# Nanobody mutations against a Pezizales LAMTOR5

The target was late endosomal/lysosomal adaptor and MAPK and MTOR activator 5 (LAMTOR5) from Pezizales.

Target sequence: MDPSAITRFLDGVMASPSVSGAILINAQDGLCLGATGKAREDDAPQLLVASRKACDQDGVGCVQIRGGKVSLQLGEKVLVGVFKDV

Starting nanobody, numbered sequentially along the chain: QVQLVESGGGLVQAGGSLRLACIASGRTFSIAHMAWFRQAPGKEREFVAAIEWEFGITYYGESVKGRFTISRDNAKNTVYLQMNRLKPEDTAVYFCAADERYRGDADQPSAYAFWGQGTQVTVSS

In silico complex, binder last:
């Protein structure tokens, strides 16, 4: 896993308006690969577990943690969480 | 510098399936994401699907969710669009797009620097 690729991806996600945090998670073991903004590394286990119930057949879901909404997107071997305030 | 070539378009009956492919060629480059857009006559270009290249994260337009699947083959610099349960409303020219930077707005045409010439998909009732 290329640390530079993780950083570039998260920075790209954070560039979108209304995004306040982003987290990239290894979907197989729940390891946090990176977190930025309002996302915290220790959000990863809860988000992975939640993705199993909240994500549809396209891998898209939405959950609430710490009072905020987190959009979820499954990739091939990763889970992305996007924190939005507005 | 980068050339995108679409293939797989054609005529199909409603309810049928098609698989589009787009090959990125040219200079050595680092694909960050690729996407499909479509444009029907008299309408604005509509986002169909996108895939982030490194991690395989996919995004879909609302009108195609559950019916279309985007995928890629990193070794061949190729993106695919599997289109199932096609409807007459899916009739359009389908364009492949790509960029070397991920910018978080994968559903916007302005996120992509490189565009193919398009392939026609026609769905008859």
């Amino acid at each position: 896993m290329d640390p530079s690729a993780i950083t570039r991806f998260l920075d790209g996600v954070m560039a979108s308006p209304s995004v306040s945090g982003a987290i990239l998670i290894n979907a197989q073991d729940g390891l946090c690969l990176g977190a930025t903004g309002k996302a915290r590394e220790d959000d990863a286990p809860q988000l992975l577990v939640a993705s199993r119930k909240a994500c549809d057949q396209d891998g898209v879901g939405c959950v609430q943690i710490r009072g905020g909404k987190v959009s979820l997107q499954l990739g091939e071997k990763v889970l992305v969480g996007v924190f939005k305030d507005v | 510098q980068v050339q995108l070539v679409e293939s797989g378009g054609g005529l199909v009956q409603a309810g049928g399936s098609l698989r589009l492919a787009c090959i990125a060629s040219g200079r050595t480059f680092s694909i960050a994401h690729m996407a499909w857009f479509r444009q029907a006559p008299g309408k604005e270009r509509e986002f169909v699907a996108a895939i982030e290249w490194e991690f395989g994260i996919t995004y879909y337009g609302e009108s195609v969710k559950g019916r279309f699947t985007i995928s890629r083959d990193n070794a061949k610099n190729t993106v695919y669009l599997q289109m199932n349960r096609l409807k007459p409303e899916d009739t359009a020219v389908y364009f492949c797009a790509a960029d070397e930077r991920y910018r978080g707005d994968a559903d916007q045409p302005s996120a992509y620097a490189f565009w193919g010439q398009g392939t026609q998909v026609t769905v008859s009732s």

All structures and effects described here were predicted by computation, and none was confirmed by experiment.

## Round 1: Met34→Val, Glu54→Asn, Ile57→Leu, Arg103→Thr

In the binder's CDR2, Glu54 lay against target Ala5, and Ile57 against target Phe9, Gln73, Val78 and Val80. Arg103 in CDR3 grazed target Gly12, while Met34 in CDR1 had no lasting contact.

The four mutations were predicted to improve binding and gave the new running best. Asn54 and Leu57 kept their predecessors' partners, Thr103 brushed target Gly12 and Ala15, and Val34 stayed off the target. The pose shifted: binder Lys65 gained a salt bridge to target Asp58, binder Tyr60 left that residue, and target Glu76 lost its bonds to binder Arg72 and the Phe55 backbone. The new seating may have helped, but no single mutation could be credited.

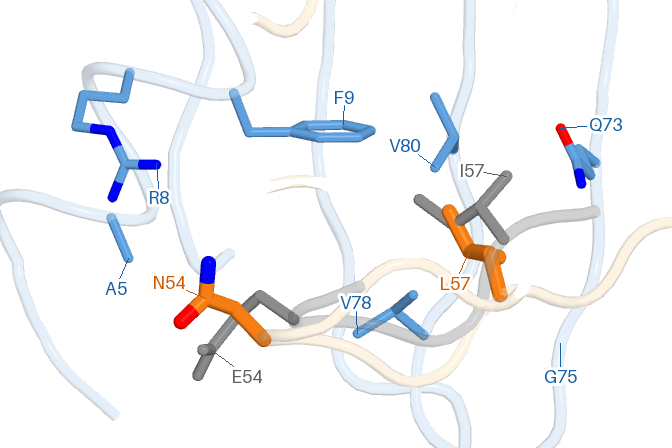
Ile57→Leu and Glu54→Asn near target Ala5, Phe9, Gln73, Val78 and Val80, with old side chains gray, new ones orange and target residues blue. The close-ups each come from a single predicted structure, whose polar contacts are dashed; the text follows the consensus of the predictions, so the two can differ.

## Round 2: His33→Leu, Gly104→Leu, Gln108→Asn

None of these binder residues, His33 in CDR1 or Gly104 and Gln108 in CDR3, touched the target consistently in the running best.

The calculation favored the variant, and all three mutations were carried forward. Only Leu104 reached the target, resting on Val13 and Ser16, while binder Tyr102 exchanged target Arg8 for Val13. Covering a nonpolar patch with leucine where glycine offered no side chain was a plausible reason, although this mutation was not tested alone.

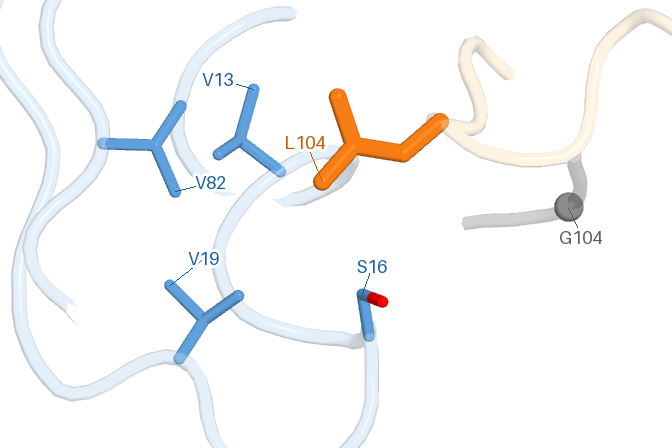
Gly104→Leu near target Val13, Ser16, Val19 and Val82, with the old binder laid onto the new pose.

## Round 3: Glu52→Ile, Phe55→Leu, Tyr102→Lys

All three original binder residues met target Phe9. Phe55 in CDR2 also contacted target Ala5, Ile6, Leu24 and Val78, and Tyr102 contacted target Val13.

This variant was predicted to bind far more weakly and was discarded. It could not be placed reliably on the target. Removing two aromatic rings and bringing a charge to a nonpolar surface could each have contributed.

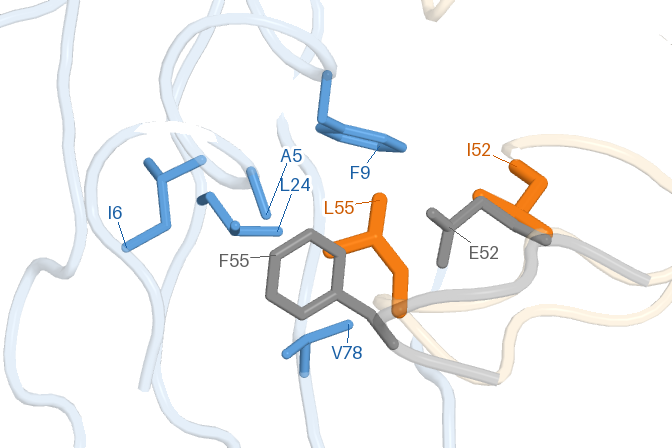
Phe55→Leu and Glu52→Ile near target Ala5, Ile6, Phe9, Leu24 and Val78, with the variant laid onto the earlier pose.

## Round 4: Glu52→Thr

Binder Glu52, in CDR2, rested against the ring of target Phe9.

Threonine was strongly disfavored by the calculation, so glutamate stayed. Thr52 made no persistent contact, and binder Tyr102 lost target Val13. Glutamate's methylene groups can pack against a ring, and the shorter, branched threonine probably lacked the reach.

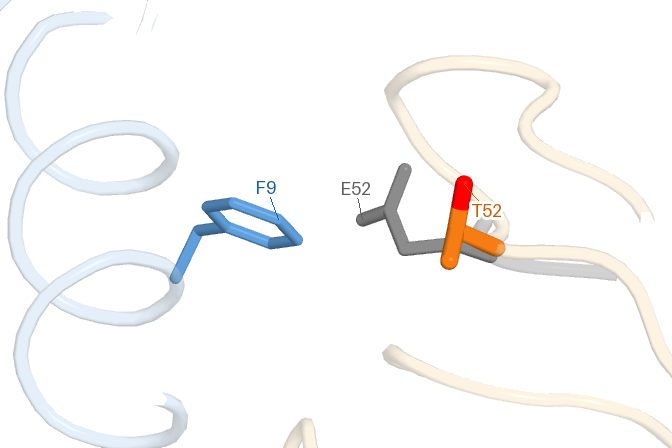
Glu52→Thr beside target Phe9.

## Round 5: Phe55→Gln, Tyr59→Lys, Leu104→Ser

Binder Phe55 occupied the nonpolar patch around target Ile6, Phe9 and Leu24. Tyr59 in CDR2 leaned on target Gln73, and Leu104 covered target Val13 and Ser16.

Together the mutations were predicted to impair binding severely, and none was kept. No dependable complex emerged. Each put a more polar side chain in place of one that packed, which probably left too little nonpolar contact.

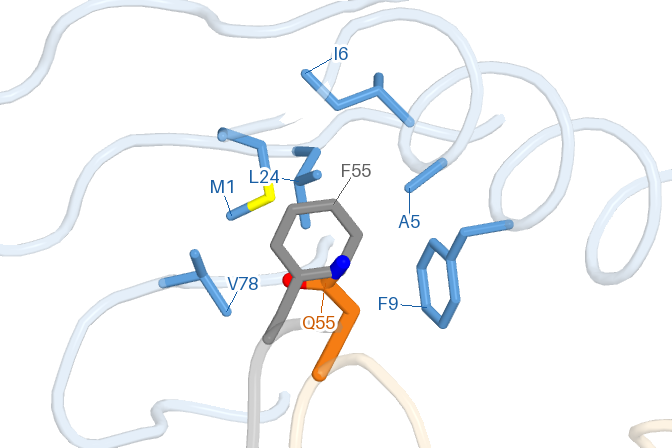
Phe55→Gln among target Met1, Ala5, Ile6, Phe9, Leu24 and Val78.

## Round 6: Asn54→Asp, Phe55→Gly, Tyr102→Trp

Binder Asn54 touched target Ala5, next to the patch filled by binder Phe55. Tyr102 spanned target Phe9 and Val13.

The calculation strongly disfavored this set, leaving the running best unchanged. The binder's position became uncertain. Glycine would have emptied the space held by the Phe55 ring, though the added charge at 54 and larger ring at 102 might also have mattered.

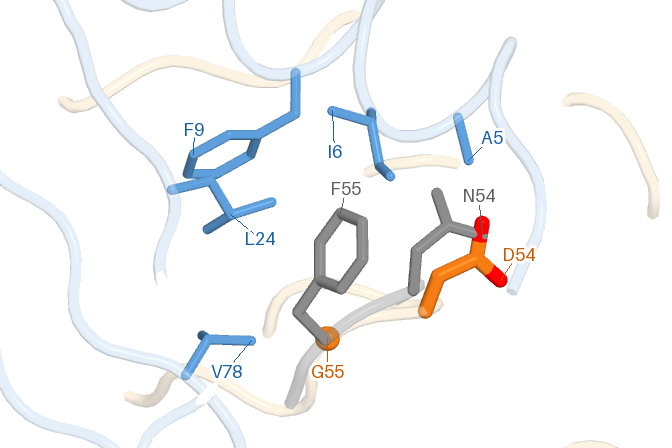
Phe55→Gly and Asn54→Asp near target Ala5, Ile6, Phe9, Leu24 and Val78, with the variant laid onto the earlier pose.

## Round 7: Glu52→Trp, Tyr59→Ser, Leu104→Ser

Beforehand, binder Glu52 contacted target Phe9, Tyr59 contacted target Gln73, and Leu104 contacted target Val13 and Ser16.

Much weaker binding was predicted, and the variant was dropped. Its pose could not be established. Tryptophan may have crowded target Phe9, while the two small serines would have given up packing elsewhere.

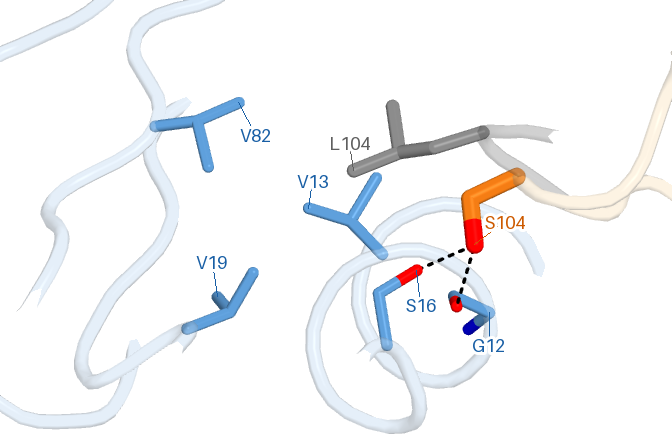
Leu104→Ser near target Gly12, Val13, Ser16, Val19 and Val82.

## Round 8: Glu52→Asp, Phe55→Leu, Leu57→Asn, Tyr59→Leu

These mutations all fell in CDR2. Binder Glu52, Phe55 and Leu57 converged on target Phe9, with Leu57 also reaching target Gln73, Val78 and Val80. Tyr59 shared target Gln73.

The combination was heavily disfavored by the calculation and was not retained. No trustworthy binding arrangement was found. Shorter side chains at 52 and 55 and a polar amide facing the target's valines probably undermined the loop's fit.

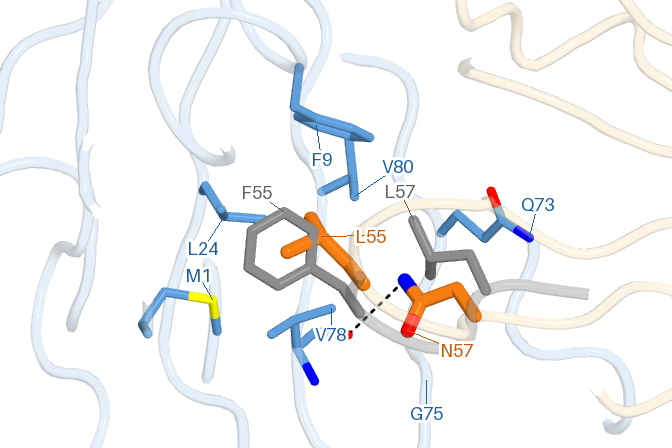
Phe55→Leu and Leu57→Asn near target Phe9, Leu24, Gln73, Val78 and Val80.

## Round 9: Thr58→Lys

Binder Thr58, in CDR2, formed a hydrogen bond to target Gln73 through its backbone.

Predicted binding was essentially unchanged, and the running best kept threonine. Lys58 only skimmed target Gln73, and binder Leu57 and Tyr59 no longer packed against it. The side chain at 58 seemed to matter little, and the contacts with target Gln73 appeared dispensable in this setting.

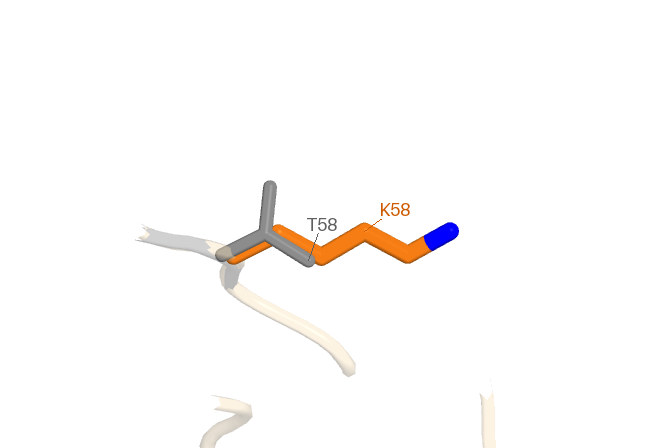
Thr58→Lys, with no target residue close enough to be drawn.

## Round 10: Tyr102→Glu

The ring of binder Tyr102 lay on Phe9 and Val13 of a target helix.

Glutamate was predicted to impair binding greatly and was rejected. The variant had no well-defined pose. This single mutation suggested that the nonpolar helix face needed a ring or similar cover, which a carboxylate, costly to strip of water, could not supply.

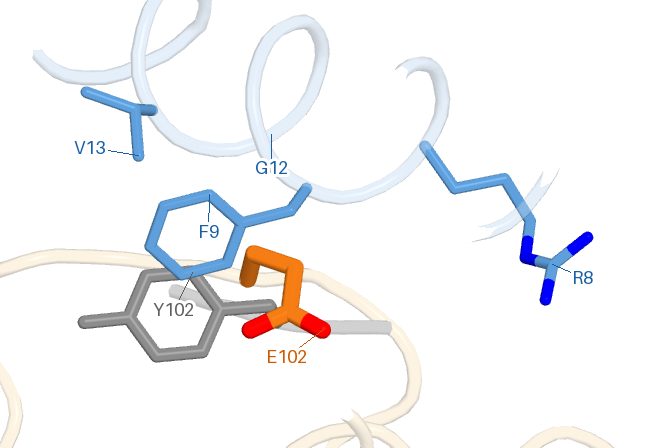
Tyr102→Glu near target Arg8, Phe9, Gly12 and Val13.

## Round 11: Asp99→Thr

Binder Asp99, near the start of CDR3, had no stable contact with the target.

The mutant was predicted to bind more tightly and became the running best. Thr99 did not engage the target either, but binder Tyr102 gained target Gly12 and binder Leu104 gained target Val82. The effect was therefore probably indirect, perhaps a change in how CDR3 settled against the surface.

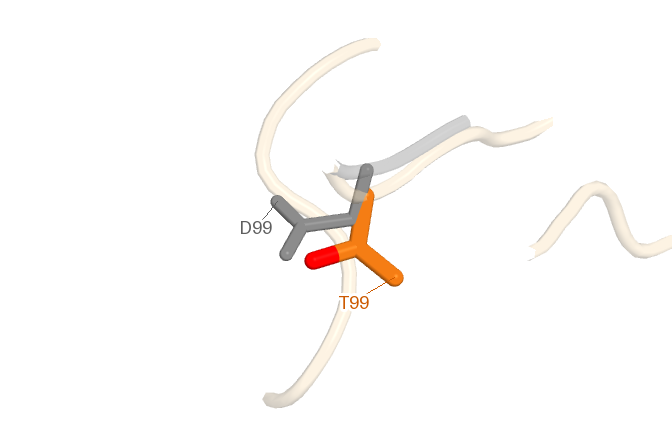
Asp99→Thr, with no target residue near enough to appear.

## Round 12: Glu52→Thr, Thr58→Lys, Ala111→Lys

Binder Glu52 still touched target Phe9, and the Thr58 backbone bonded to target Gln73. Ala111 in CDR3 had no regular partner on the target.

The calculation disfavored the trio, which was set aside. Thr52 and Lys58 made only glancing contact with target Phe9 and Gln73, respectively, and Lys111 made none that lasted. Binder Leu57 lost target Gln73, and Leu104 lost target Val82. Given rounds 4 and 9, Thr52 was the likeliest cause, although the penalty was smaller than in round 4.

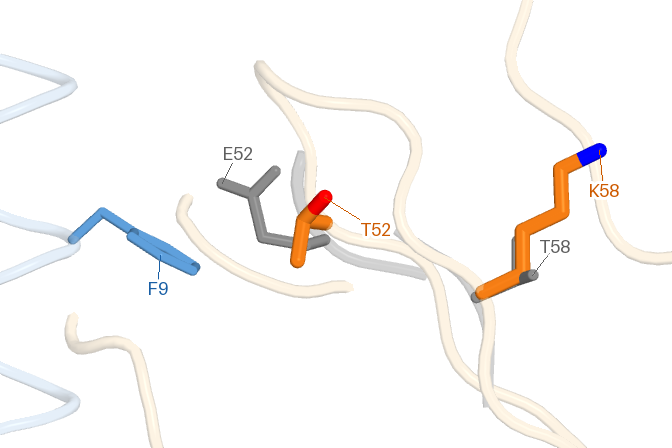
Glu52→Thr and Thr58→Lys, shown with target Phe9.

## Round 13: Asn54→Val, Leu57→Val, Tyr102→Lys

Binder Asn54 adjoined target Ala5, and Leu57 bridged target Phe9, Gln73, Val78 and Val80. Tyr102 covered target Phe9, Gly12 and Val13.

Binding was predicted to be far weaker, so the running best stood. The modelled placement was unreliable. A charge at 102 was again a suspect, as in round 10, and valine at 57 may have been too short to span helix and strand.

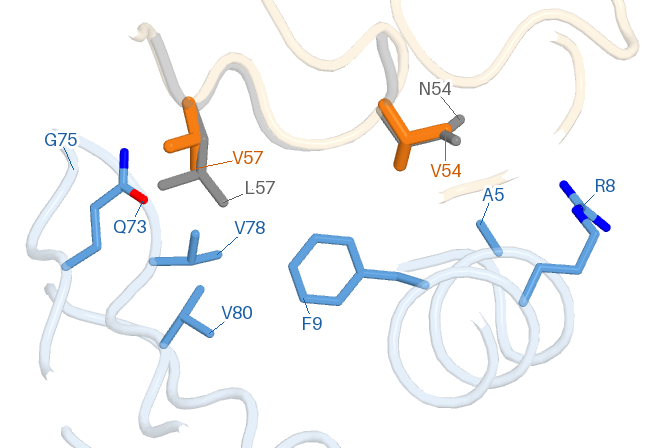
Leu57→Val and Asn54→Val near target Ala5, Phe9, Gln73, Val78 and Val80, with the variant laid onto the earlier pose.

## Round 14: Phe55→Met

In the running best, binder Phe55 nestled among target Met1, Ala5, Ile6, Phe9, Leu24 and Val78.

Methionine was strongly disfavored by the calculation and was not adopted. Met55 kept these partners except Ala5, while binder Tyr59 lost target Gln73 and Leu104 lost target Val13. A flexible chain apparently reached much the same surface without filling it as well as a flat, rigid ring.

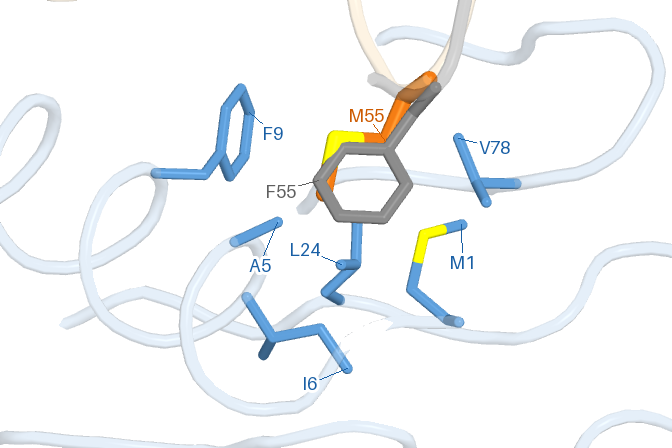
Phe55→Met among target Met1, Ala5, Ile6, Phe9, Leu24 and Val78.

## Round 15: Phe55→Leu

This mutation replaced the same binder ring, which joined the target's N-terminal helix to its strand residues Leu24 and Val78.

Leucine alone was predicted to impair binding severely, and phenylalanine remained. The binder no longer took up a convincing position. Together with round 14, this implied that hydrophobicity was insufficient and that the site called for phenylalanine's size and shape. Leu55 could thus have accounted for much of the decline in rounds 3 and 8.

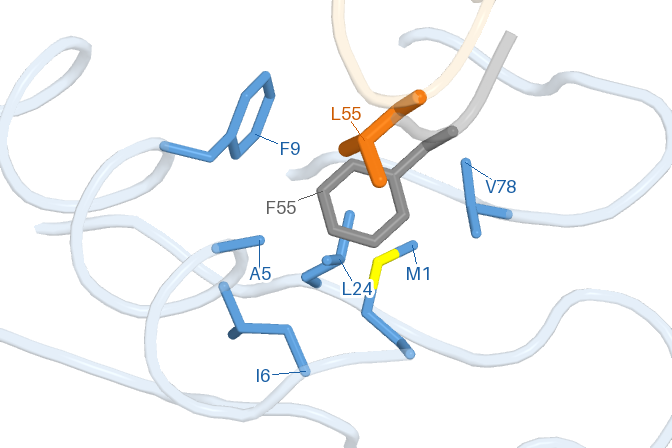
Phe55→Leu among target Met1, Ala5, Ile6, Phe9, Leu24 and Val78.

## Round 16: Thr58→Lys, Tyr102→Phe, Ala106→Val

Binder Thr58 had its backbone hydrogen bond to target Gln73, and Tyr102 lay across target Phe9, Gly12 and Val13. Ala106 in CDR3 made no sustained contact.

Tighter binding was predicted, and this variant took over as the running best. Phe102 retained target Phe9 and Val13, Lys58 touched target Gln73 only lightly, and Val106 remained off the target. The tyrosine hydroxyl appeared unnecessary, and removing it may have suited the nonpolar surface. However, the contacts did not explain the gain, and neither Phe102 nor Val106 was tested alone.

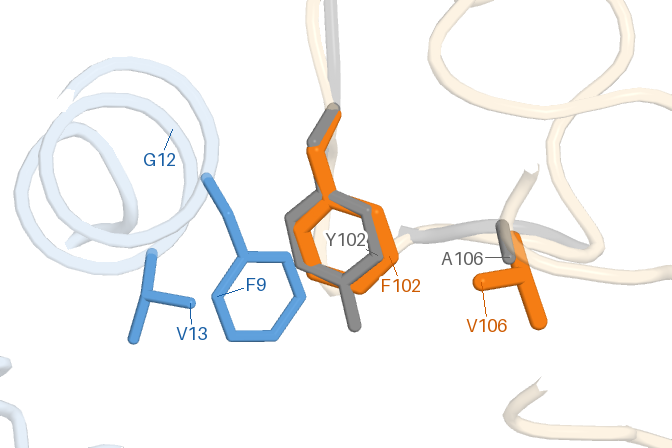
Tyr102→Phe and Ala106→Val, shown with target Phe9, Gly12 and Val13.

## Round 17: Leu57→Arg, Lys58→His, Tyr59→Arg, Phe102→Val

Binder Leu57 sat on target Phe9, Gln73, Val78 and Val80, and Lys58 grazed target Gln73. Tyr59 both packed against and hydrogen-bonded to that glutamine, while Phe102 met target Phe9 and Val13.

The calculation disfavored these mutations by a wide margin, and they were abandoned. No credible pose resulted. Arginine at 57 would have brought charge onto nonpolar ground and valine at 102 would have covered less of the helix, but the effects could not be separated.

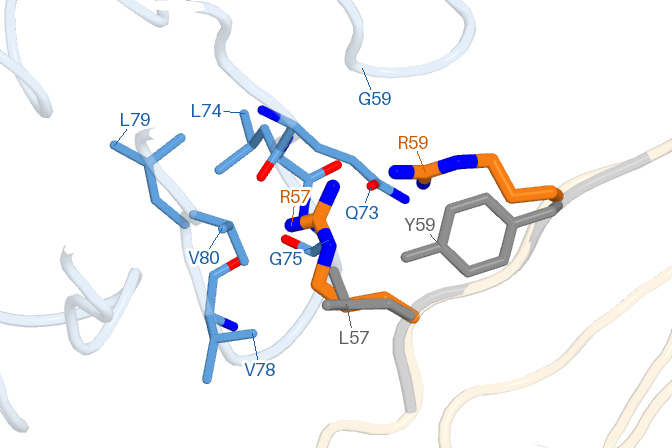
Leu57→Arg and Tyr59→Arg near target Gln73, Gly75, Val78 and Val80, with the variant laid onto the earlier pose.

## Round 18: Leu57→Met, Tyr59→Ala, Phe102→Trp

Binder Leu57 contacted target Phe9, Gln73, Val78 and Val80, Tyr59 held target Gln73, and Phe102 rested on target Phe9 and Val13.

The variant was predicted to bind much more weakly and was not carried forward. Met57 traded target Val78 for Leu74 and Gly75, Ala59 lost contact, and Trp102 added target Gly12. The pose shifted, restoring the bonds from binder Arg72 and the Phe55 backbone to target Glu76. Meanwhile, binder Lys65 stopped packing on target Asp58, and Leu104 left target Val13 and Val82. The regained polar bonds apparently did not make up for the lost packing.

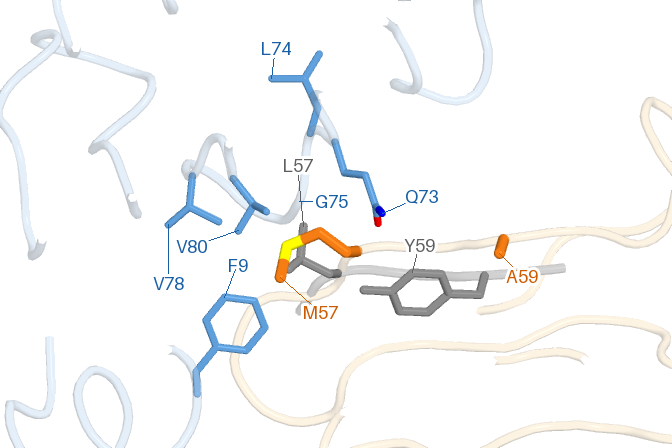
Leu57→Met and Tyr59→Ala near target Phe9, Gln73, Leu74, Gly75, Val78 and Val80.

## Round 19: Glu52→Val, Asn54→Ile, Phe102→Leu

Binder Glu52 and Phe102 both contacted target Phe9, with Phe102 extending to target Val13. Asn54 touched target Ala5.

A large loss of binding was predicted, and the running best was retained. The complex could not be modelled with confidence. Valine at 52 resembled the short, branched threonine of round 4, and leucine removed the ring at 102, so either could have been responsible.

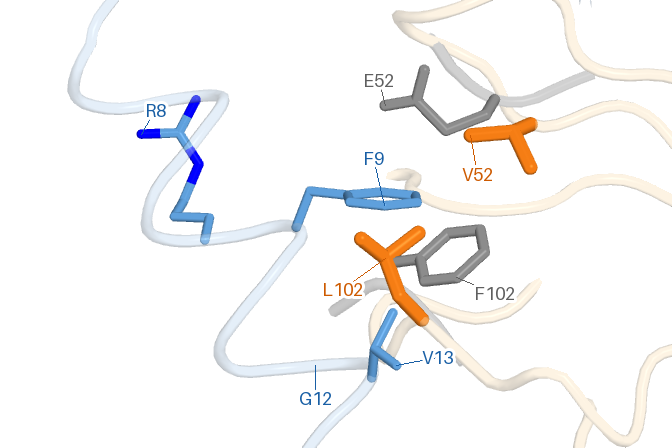
Phe102→Leu and Glu52→Val near target Arg8, Phe9, Gly12 and Val13.

## Final design

The overall best design came from round 16 and combined the mutations of rounds 1, 2, 11 and 16. It was predicted to bind far more tightly than the starting nanobody, with a confidently modelled interface.

Final sequence: QVQLVESGGGLVQAGGSLRLACIASGRTFSIALVAWFRQAPGKEREFVAAIEWNFGLKYYGESVKGRFTISRDNAKNTVYLQMNRLKPEDTAVYFCAATERFTLDVDNPSAYAFWGQGTQVTVSS

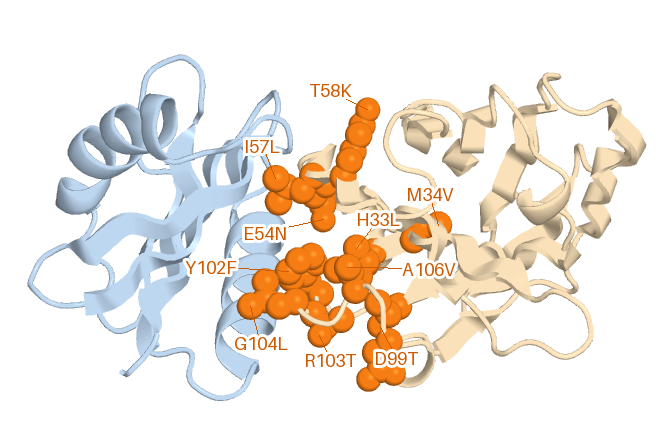
The whole final complex, with the target pale blue, the binder pale orange and side chains that differ from the start as orange spheres.

## What this target wants from a binder

The predictions favored close nonpolar packing around target Phe9, shared by binder positions 52, 55, 57 and 102. Single mutations gave the firmest evidence. Position 55 needed phenylalanine over leucine or methionine, position 52 preferred the long glutamate to threonine, and position 102 accepted tyrosine or phenylalanine but not glutamate.

On less direct evidence, the calculation favored an aliphatic residue such as leucine at 57, facing target Val78 and Val80, and leucine at 104, facing target Val13, Ser16 and Val82. Around this core, binder Asn54 touched target Ala5, Tyr59 hydrogen-bonded to target Gln73, and framework Lys65 formed a salt bridge with target Asp58. Position 58 tolerated threonine or lysine, and threonine was favored over aspartate at 99 without touching the target.

The predictions argued against shortening the side chains around target Phe9 and against polar or charged residues at binder positions 55, 57 and 102. Tryptophan at 52 or 102 appeared only in strongly disfavored combinations, so extra bulk found no support either.